The target is an SRPBCC domain-containing protein from Actinomycetes.

Target sequence: MSTIRWPAGHTPDGAAIHVVNTGTTTAPPEAVWTWLIRPDHWAEYYGNVKKVKHISGPWPEVAIGSTFSWMTFNTRVTTKVTEFDPYARLAWTGGGLGSVGHHAWRLTPTGDGRTEIHTEETQRGAASRLFAPMLRRNMRTWHQRWVDELAVIAAGGRRP

Starting minibinder sequence: FDFPFSDEFYDDLFQALEDNPDEDPFDVLVRVISEHYGDELSEEQIERIASFLGDLFKAFRDFA

This is the structural model for those sequences.
């Protein structure tokens, strides 16, 4: 079961693709958050990001309405932040030609000063439906790398 | 693409791309789209769809 607050039209039921990834870190939610809200620094720790470009809204720390583009999986996507609950929840809607998705993050403090990192994405559209077998596997793999690298950099004591 | 492609079409198309890894994806796509929708789509429409999807397939396949 997902604890993500899915907007209408982006729920897992009927989505061409739905991936779920989790991990943990010794860092507190605040440290994880600091890295997660800086798309201009994602490429420093996550290899599937290139050419991040601000379009409009709050930047370089994103918030509701921040809009930017970036390259992922060899495609350019445009992304708009739609959920922003500091230290706890961040989500965006985005896509390219033939595809639209919703990608959400939840950070949950544990009782020992650590953080659970949870992320899910759904995608719809003809391109997502056609390439779902390949994309689902690739997204699951790369989003796990994203979670794991975020966990590491957040624990390193450095800020973006 | 607002065209209502069937689930069978999507499955057949992806399978054809996988079964023909050495063929130009454009040619595979034109063939499969024509087989399913040649009576409903013009040659020009089929070629536009095939070109777009072929470019996406190459982008995803070439990602390393």
């Amino acid at each position: 079961m997902s604890t993500i607050r899915w907007p209408a039209g982006h729920t897992p039921d009927g989505a061409a693709i739905h991936v779920v990834n989790t991990g943990t870190t010794t860092a507190p939610p605040e440290a994880v958050w600091t890295w997660l809200i800086r798309p201009d620094h994602w490429a420093e720790y996550y290899g599937n990001v290139k050419k991040v470009k601000h379009i409009s809204g709050p930047w370089p720390e994103v918030a509701i309405g921040s809009t930017f583009s970036w390259m992922t999986f060899n495609t350019r996507v445009t992304t708009k932040v739609t959920e922003f609950d500091p230290y706890a929840r961040l989500a965006w809607t985005g896509g390219g030609l033939g595809s639209v998705g919703h990608h959400a993050w939840r950070l949950t403090p544990t009782g020992d000063g650590r953080t659970e990192i949870h992320t899910e994405e759904t995608q719809r559209g003809a391109a997502s439906r056609l390439f779902a077998p390949m994309l689902r596997r690739n997204m699951r793999t790369w989003h796990q790398r994203w979670v794991d690298e975020l966990a590491v950099i957040a624990a390193g004591g450095r800020r973006p | 693409f607002d065209f209502p492609f069937s689930d069978e079409f999507y499955d057949d198309l992806f399978q054809a791309l996988e079964d023909n890894p050495d063929e130009d994806p454009f040619d595979v796509l034109v063939r499969v789209i024509s087989e399913h929708y040649g009576d409903e789509l013009s040659e020009e429409q089929i070629e536009r769809i095939a070109s777009f999807l072929g470019d996406l397939f190459k982008a995803f396949r070439d990602f390393a």

All structures and effects on binding described here come from computation, not from experiment.

## Variant 1: Y10V

Valine replaces Tyr10 in the binder's helix 1, where the ring lies against target Ala126, Arg129 and Leu130. With Y10V, the modelled complex seems more loosely bound, so the starting design remains the running best. No reliable pose emerges, but valine is probably too short to cover this patch.

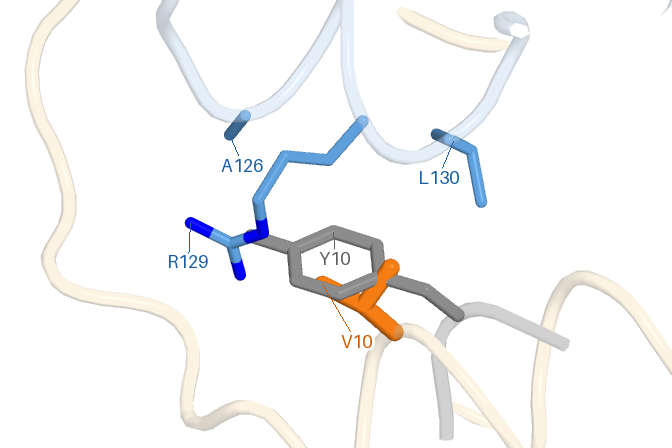
Y10V is shown with the old side chain in gray, the new one in orange, and target Ala126, Arg129 and Leu130 in blue. Only one of the repeated predictions is pictured each time, with dashes for its possible hydrogen bonds; the text counts only contacts that most of the models share.

## Variant 2: F57L

In the binder's helix 3, Phe57 rests on target Phe131 and Met134. Following F57L, this binder is predicted to bind much less tightly, and Phe57 stays. The new pose is uncertain. Leucine is still hydrophobic, which suggests that the ring's size or flat shape matters.

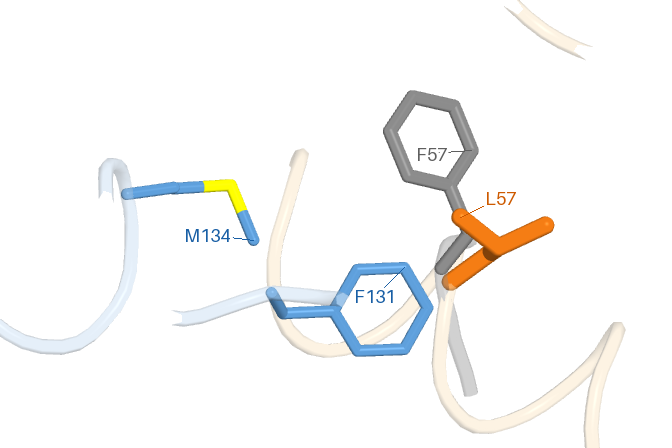
F57L is shown beside target Phe131 and Met134.

## Variant 3: L53I

Binder Leu53, also in helix 3, touches target Leu130. Following L53I, the computed complex shows severely impaired binding, and the replacement is dropped. There is no dependable pose to inspect. Isoleucine has the same volume but branches nearer the backbone, which may suit both the helix and the contact poorly.

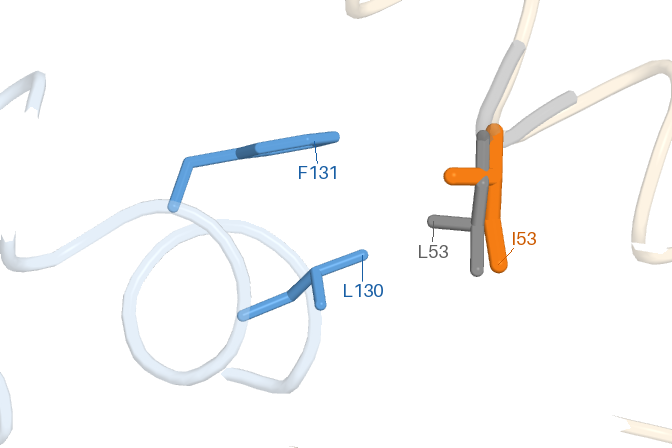
L53I is laid onto the earlier design's pose, near target Leu130 and Phe131.

## Variant 4: F14Y

This replacement adds a hydroxyl to binder Phe14, which meets target Phe131, Pro133 and Met134 from helix 1. The predicted effect of F14Y on binding is positive, making this the running best. Tyr14 keeps those neighbours and also reaches target Leu130 in this model, so its extra length may improve the fit.

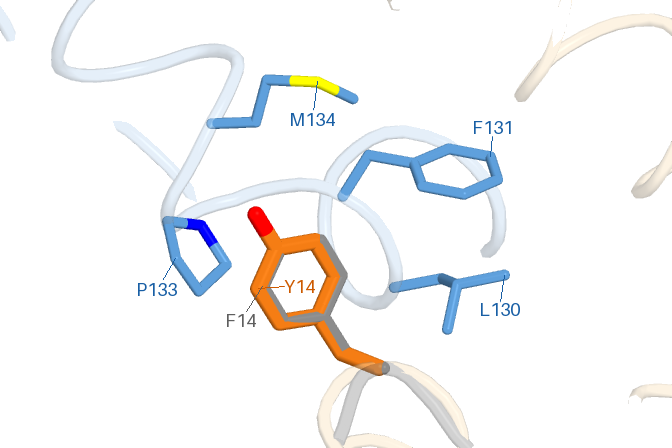
F14Y is shown among target Leu130, Phe131, Pro133 and Met134.

## Variant 5: Y10H

Histidine takes the place of binder Tyr10, next to target Ala126, Arg129 and Leu130. For the binder carrying Y10H, predicted association is strongly disfavored relative to the running best, so Tyr10 stays. The new contacts are unknown, but a smaller, more polar ring would plausibly cover the alanine and leucine less well.

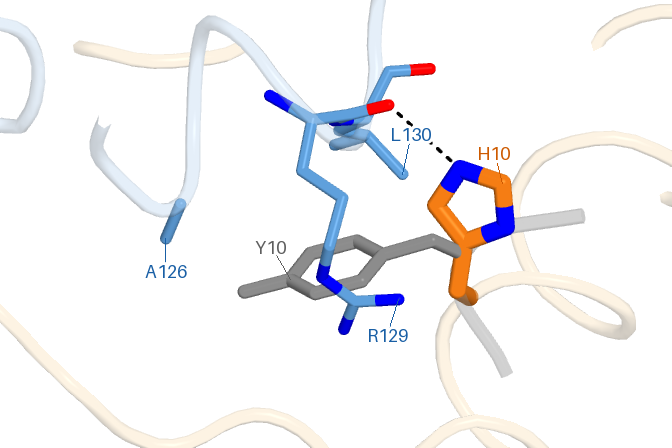
Y10H is shown with target Ala126, Arg129 and Leu130.

## Variant 6: L53F

Binder Leu53, in contact with target Leu130, becomes phenylalanine. With L53F, the modelled complex seems far more tightly bound, and the running best now carries F14Y+L53F. Phe53 touches target Ala126 as well as Leu130, and binder Asp7 now packs against target Arg129. The ring probably fills space that neither leucine nor isoleucine can.

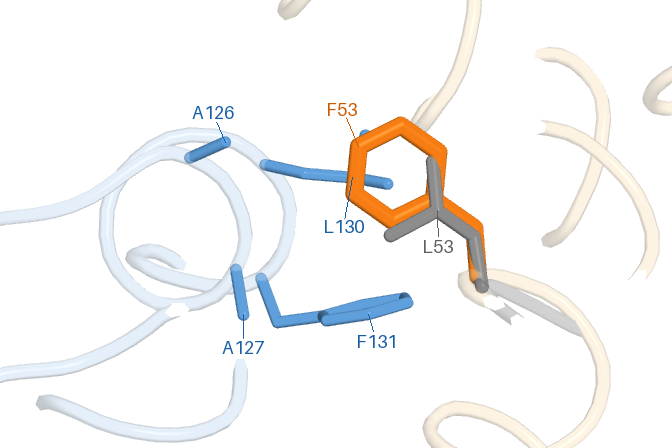
L53F is shown among target Ala126, Ala127, Leu130 and Phe131.

## Variant 7: A59N+F63W

Near the end of helix 3, binder Ala59 hydrogen-bonds through its backbone to target Asn74, while binder Phe63 sits among target Asn48, Phe73, Asn74 and Trp142. Following A59N+F63W, this binder is expected to bind much less tightly, and neither replacement is kept.

The backbone bond survives, but Trp63 loses target Asn48. Binder Phe57 also parts from target Met134, and binder Phe60 from target Phe73 and Thr75. Added bulk may displace the helix, though either replacement could be responsible.

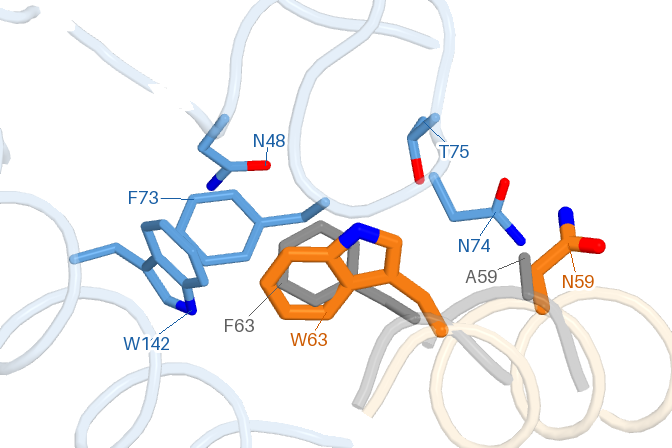
A59N+F63W is shown with target Asn48, Phe73, Asn74, Thr75 and Trp142.

## Variant 8: L56R+F57I

In helix 3, binder Leu56 and Phe57 both contact target Phe131, and Phe57 also meets target Met134. Following L56R+F57I, the computed complex shows greatly impaired binding, and the pair is dropped. The pose cannot be trusted. A charge beside a hydrophobic surface could be costly, as could losing the ring, as F57L suggests.

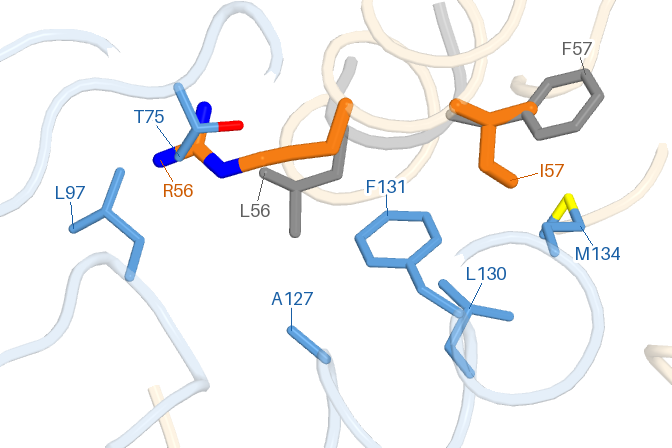
L56R+F57I is shown near target Thr75, Leu97, Ala127, Leu130, Phe131 and Met134.

## Variant 9: L13A+F52N

Binder Leu13 in helix 1 touches target Leu130, and binder Phe52 in helix 3 lies on the target's loop residues Leu97 and Gly98. The predicted effect of L13A+F52N on binding is positive, and both replacements join the running best.

Ala13 only grazes Leu130, Asn52 keeps Leu97 alone, and binder Asp7 loses its packing against target Arg129. These thinner contacts do not explain the gain, and neither replacement can be credited separately.

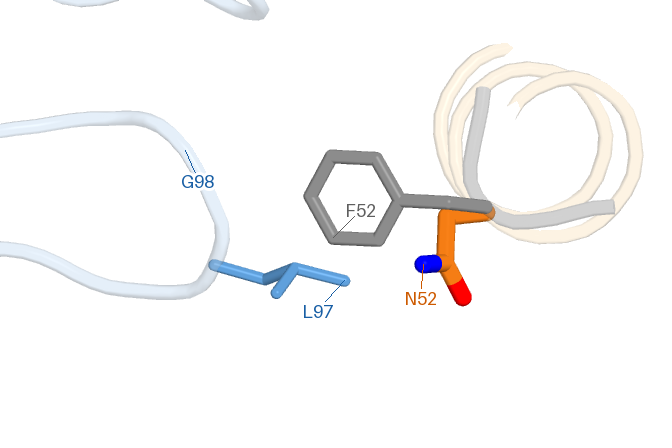
F52N is shown beside target Leu97 and Gly98.

## Variant 10: Y14M+A59M

Methionines replace binder Tyr14, now against target Phe131, Pro133 and Met134, and binder Ala59, which touches and hydrogen-bonds to target Asn74. For the binder carrying Y14M+A59M, predicted association is disfavored relative to the running best, which stands.

Met14 keeps the same neighbours. Met59 keeps the backbone bond but shifts its packing to target Thr75. The cost may come from trading a rigid ring for a flexible chain, from crowding the target's loop, or both.

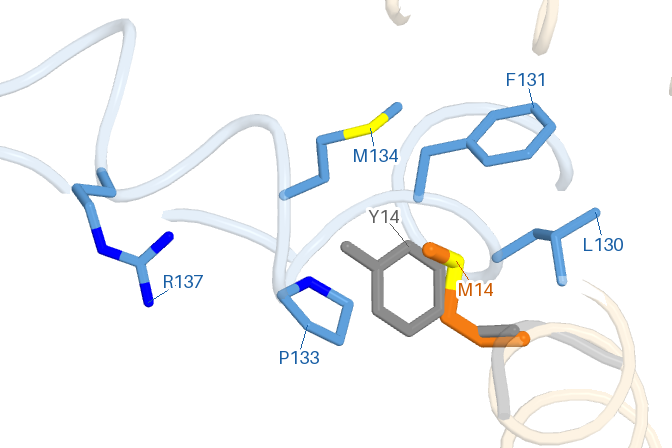
Y14M is shown among target Leu130, Phe131, Pro133, Met134 and Arg137.

## Variant 11: Y14V+F63H

Two binder rings change: Tyr14, on target Phe131, Pro133 and Met134, and Phe63, on target Asn48, Phe73, Asn74 and Trp142. With Y14V+F63H, the modelled complex seems far more loosely bound, so neither is carried forward.

Val14 touches target Leu130 and Pro133 but loses Phe131 and Met134. His63 keeps its neighbours and adds a hydrogen bond to Asn48. Among other shifts, binder Leu17 reaches target Phe131, while the salt bridge from binder Asp11 to target Arg129 disappears. The new contacts apparently cannot offset the losses.

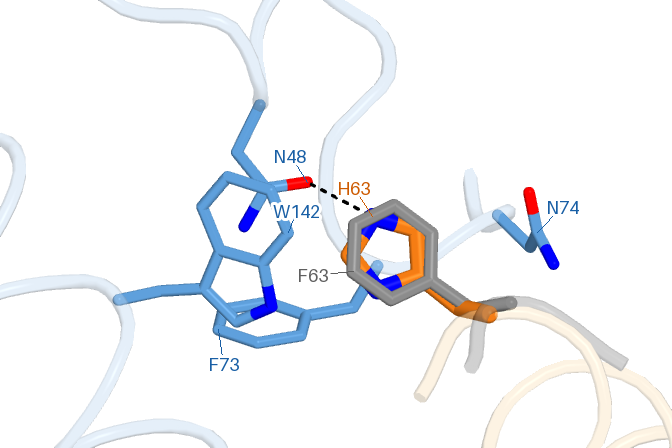
F63H is shown with target Asn48, Phe73, Asn74 and Trp142.

## Variant 12: F60I

Binder Phe60 in helix 3 spans target Phe73, Thr75, Phe131, Met134 and Leu135. Following F60I, this binder is predicted to bind about as tightly as the running best, which is retained. Ile60 holds only Met134 and Leu135, while binder Phe53 gains target Ala127. The ring's full reach seems dispensable.

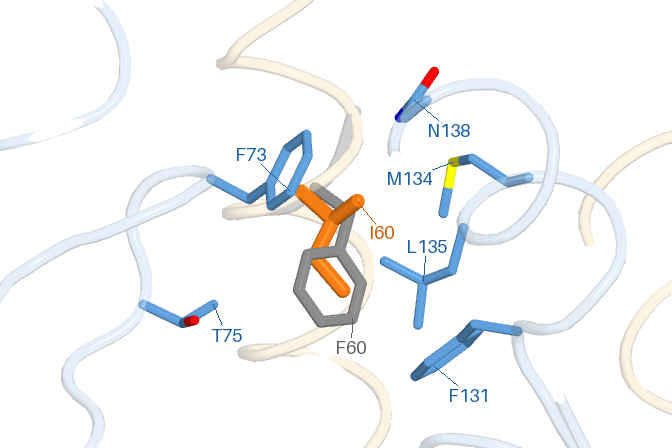
F60I is shown near target Phe73, Thr75, Phe131, Met134, Leu135 and Asn138.

## Variant 13: F60L

Leucine now replaces binder Phe60 in that same broad target patch. Following F60L, the computed complex shows essentially unchanged binding, and Phe60 stays. Leu60 touches target Phe131 and Leu135. As with isoleucine, hydrophobic contact around Leu135 may be enough.

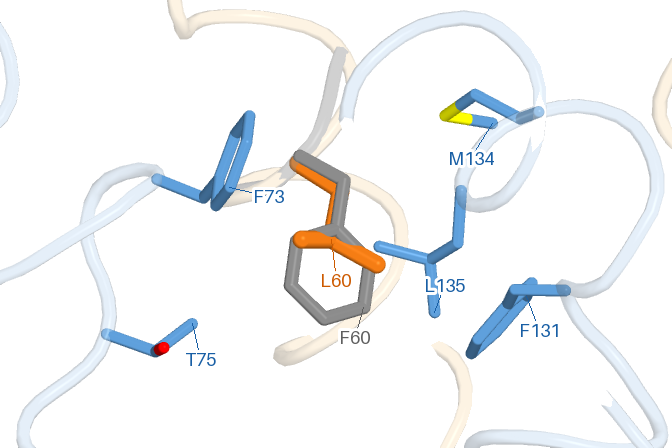
F60L is shown among target Phe73, Thr75, Phe131, Met134 and Leu135.

## Variant 14: F60Y

Binder Phe60, stretching from target Phe73 and Thr75 to the helix bearing Leu135, gains a hydroxyl. The predicted effect of F60Y on binding is neutral, and it is not adopted. Tyr60 has the same partners, so the hydroxyl appears to be accommodated without adding anything useful.

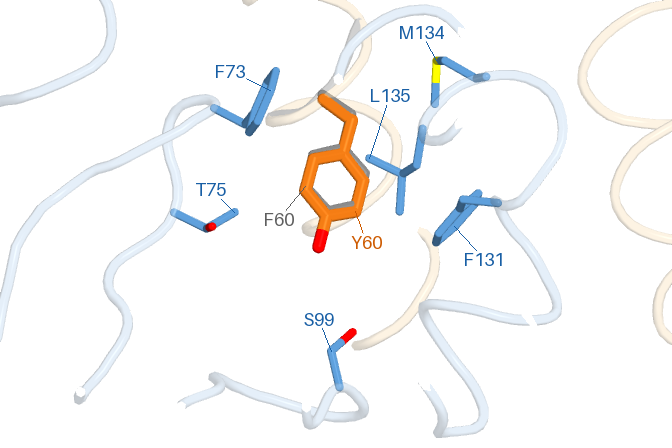
F60Y is shown with target Phe73, Thr75, Ser99, Phe131, Met134 and Leu135.

## Variant 15: Y10F

Binder Tyr10, against target Ala126, Arg129 and Leu130, loses its hydroxyl. For the binder carrying Y10F, predicted association is on par with the running best, which keeps tyrosine. Phe10 preserves those contacts, while binder Phe5 and Phe53 pick up target Ala126 and Ala127, respectively. Read alongside Y10V and Y10H, this suggests that the six-membered ring does the work.

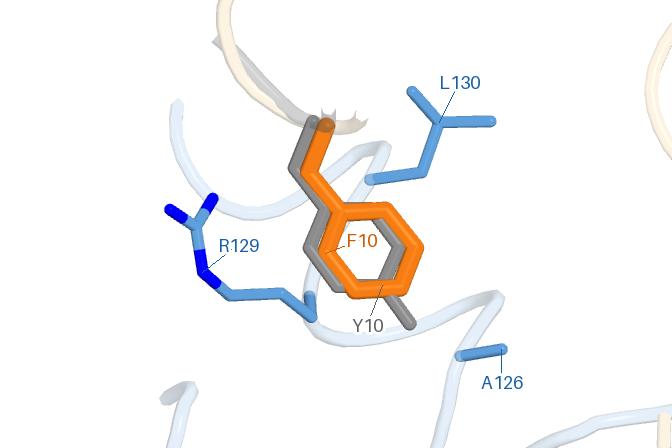
Y10F is shown beside target Ala126, Arg129 and Leu130.

## Variant 16: A59H

Binder Ala59, resting on target Asn74 and bonded to it through the backbone, now changes alone. With A59H, the modelled complex seems more loosely bound, and alanine stays.

His59 hydrogen-bonds to target Thr75 and the Asn74 backbone, and touches target Asn74 and Leu97. Despite some gains elsewhere, binder Asn52, Phe53 and Phe60 lose target Leu97, Phe131 and Phe73, respectively. The larger side chain may win its contacts at its neighbours' expense.

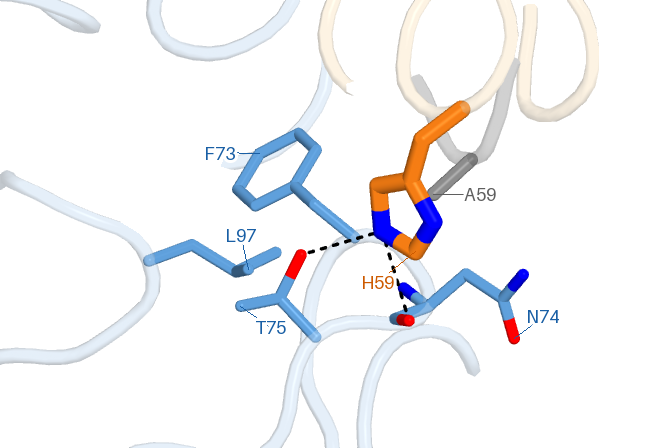
A59H is shown with target Phe73, Asn74, Thr75 and Leu97.

## Variant 17: N52S

Binder Asn52, touching target Leu97, becomes the shorter serine. Following N52S, this binder is expected to bind about as tightly as the running best, so Asn52 remains. Ser52 scarcely reaches Leu97, implying that this contact contributes little.

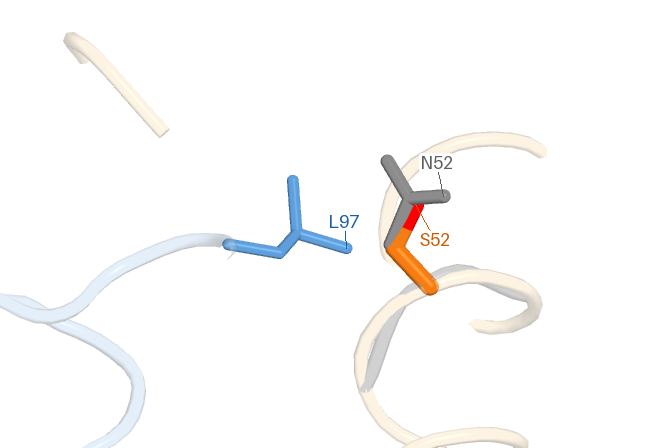
N52S is shown beside target Leu97.

## Variant 18: I33L

Ile33, in the binder's helix 2, makes no consistent contact with the target. Following I33L, the computed complex shows essentially unchanged binding, and Ile33 stays. Leu33 also lies off the interface, probably explaining why this conservative replacement matters so little.

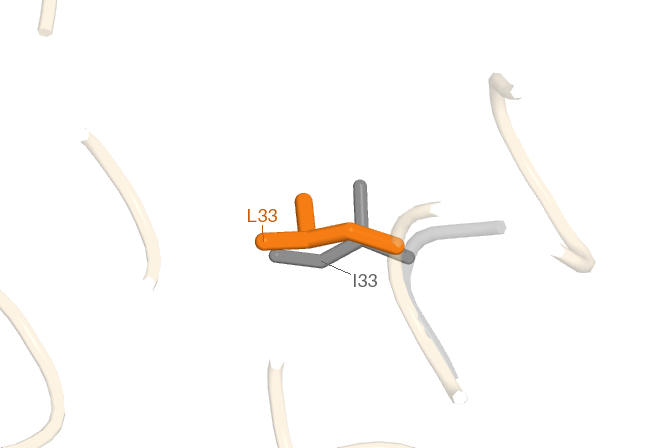
I33L is shown with no target residue close enough to draw.

## The overall best and what the predictions favor

The best design carries L13A+F14Y+F52N+L53F and is predicted to bind far more tightly than the start, with a confidently modelled interface.

Final sequence: FDFPFSDEFYDDAYQALEDNPDEDPFDVLVRVISEHYGDELSEEQIERIASNFGDLFKAFRDFA

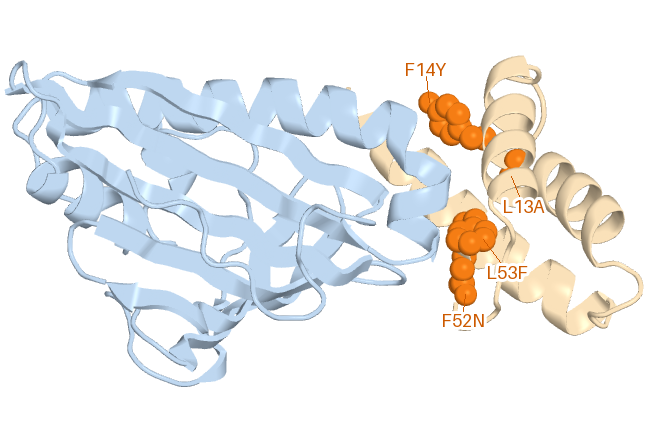
The final complex is shown with the target in pale blue, the binder in pale orange, and side chains that differ from the start as orange spheres.

The predictions favor aromatic binder side chains along the target's helical surface from Ala126 to Met134: tyrosine or phenylalanine at 10, tyrosine at 14, and phenylalanine at 53 and 57. Binder Asp7 and Asp11 form salt bridges with target Arg129, and binder Phe1 touches target Leu97, Gly98 and Ala126, though no variant tests these three.

Beside target Asn74, the models favor a small alanine at binder position 59 and phenylalanine at 63, although the evidence for 63 comes only from paired replacements. Position 60 accepts phenylalanine, tyrosine, leucine or isoleucine. Alanine at 13 together with a small polar residue at 52 is sufficient.

The predictions argue against valine or histidine at binder position 10, isoleucine at 53, aliphatic side chains at 57 and bulk at 59. Paired replacements also caution against removing the ring at 14, placing arginine at 56, or putting tryptophan or histidine at 63.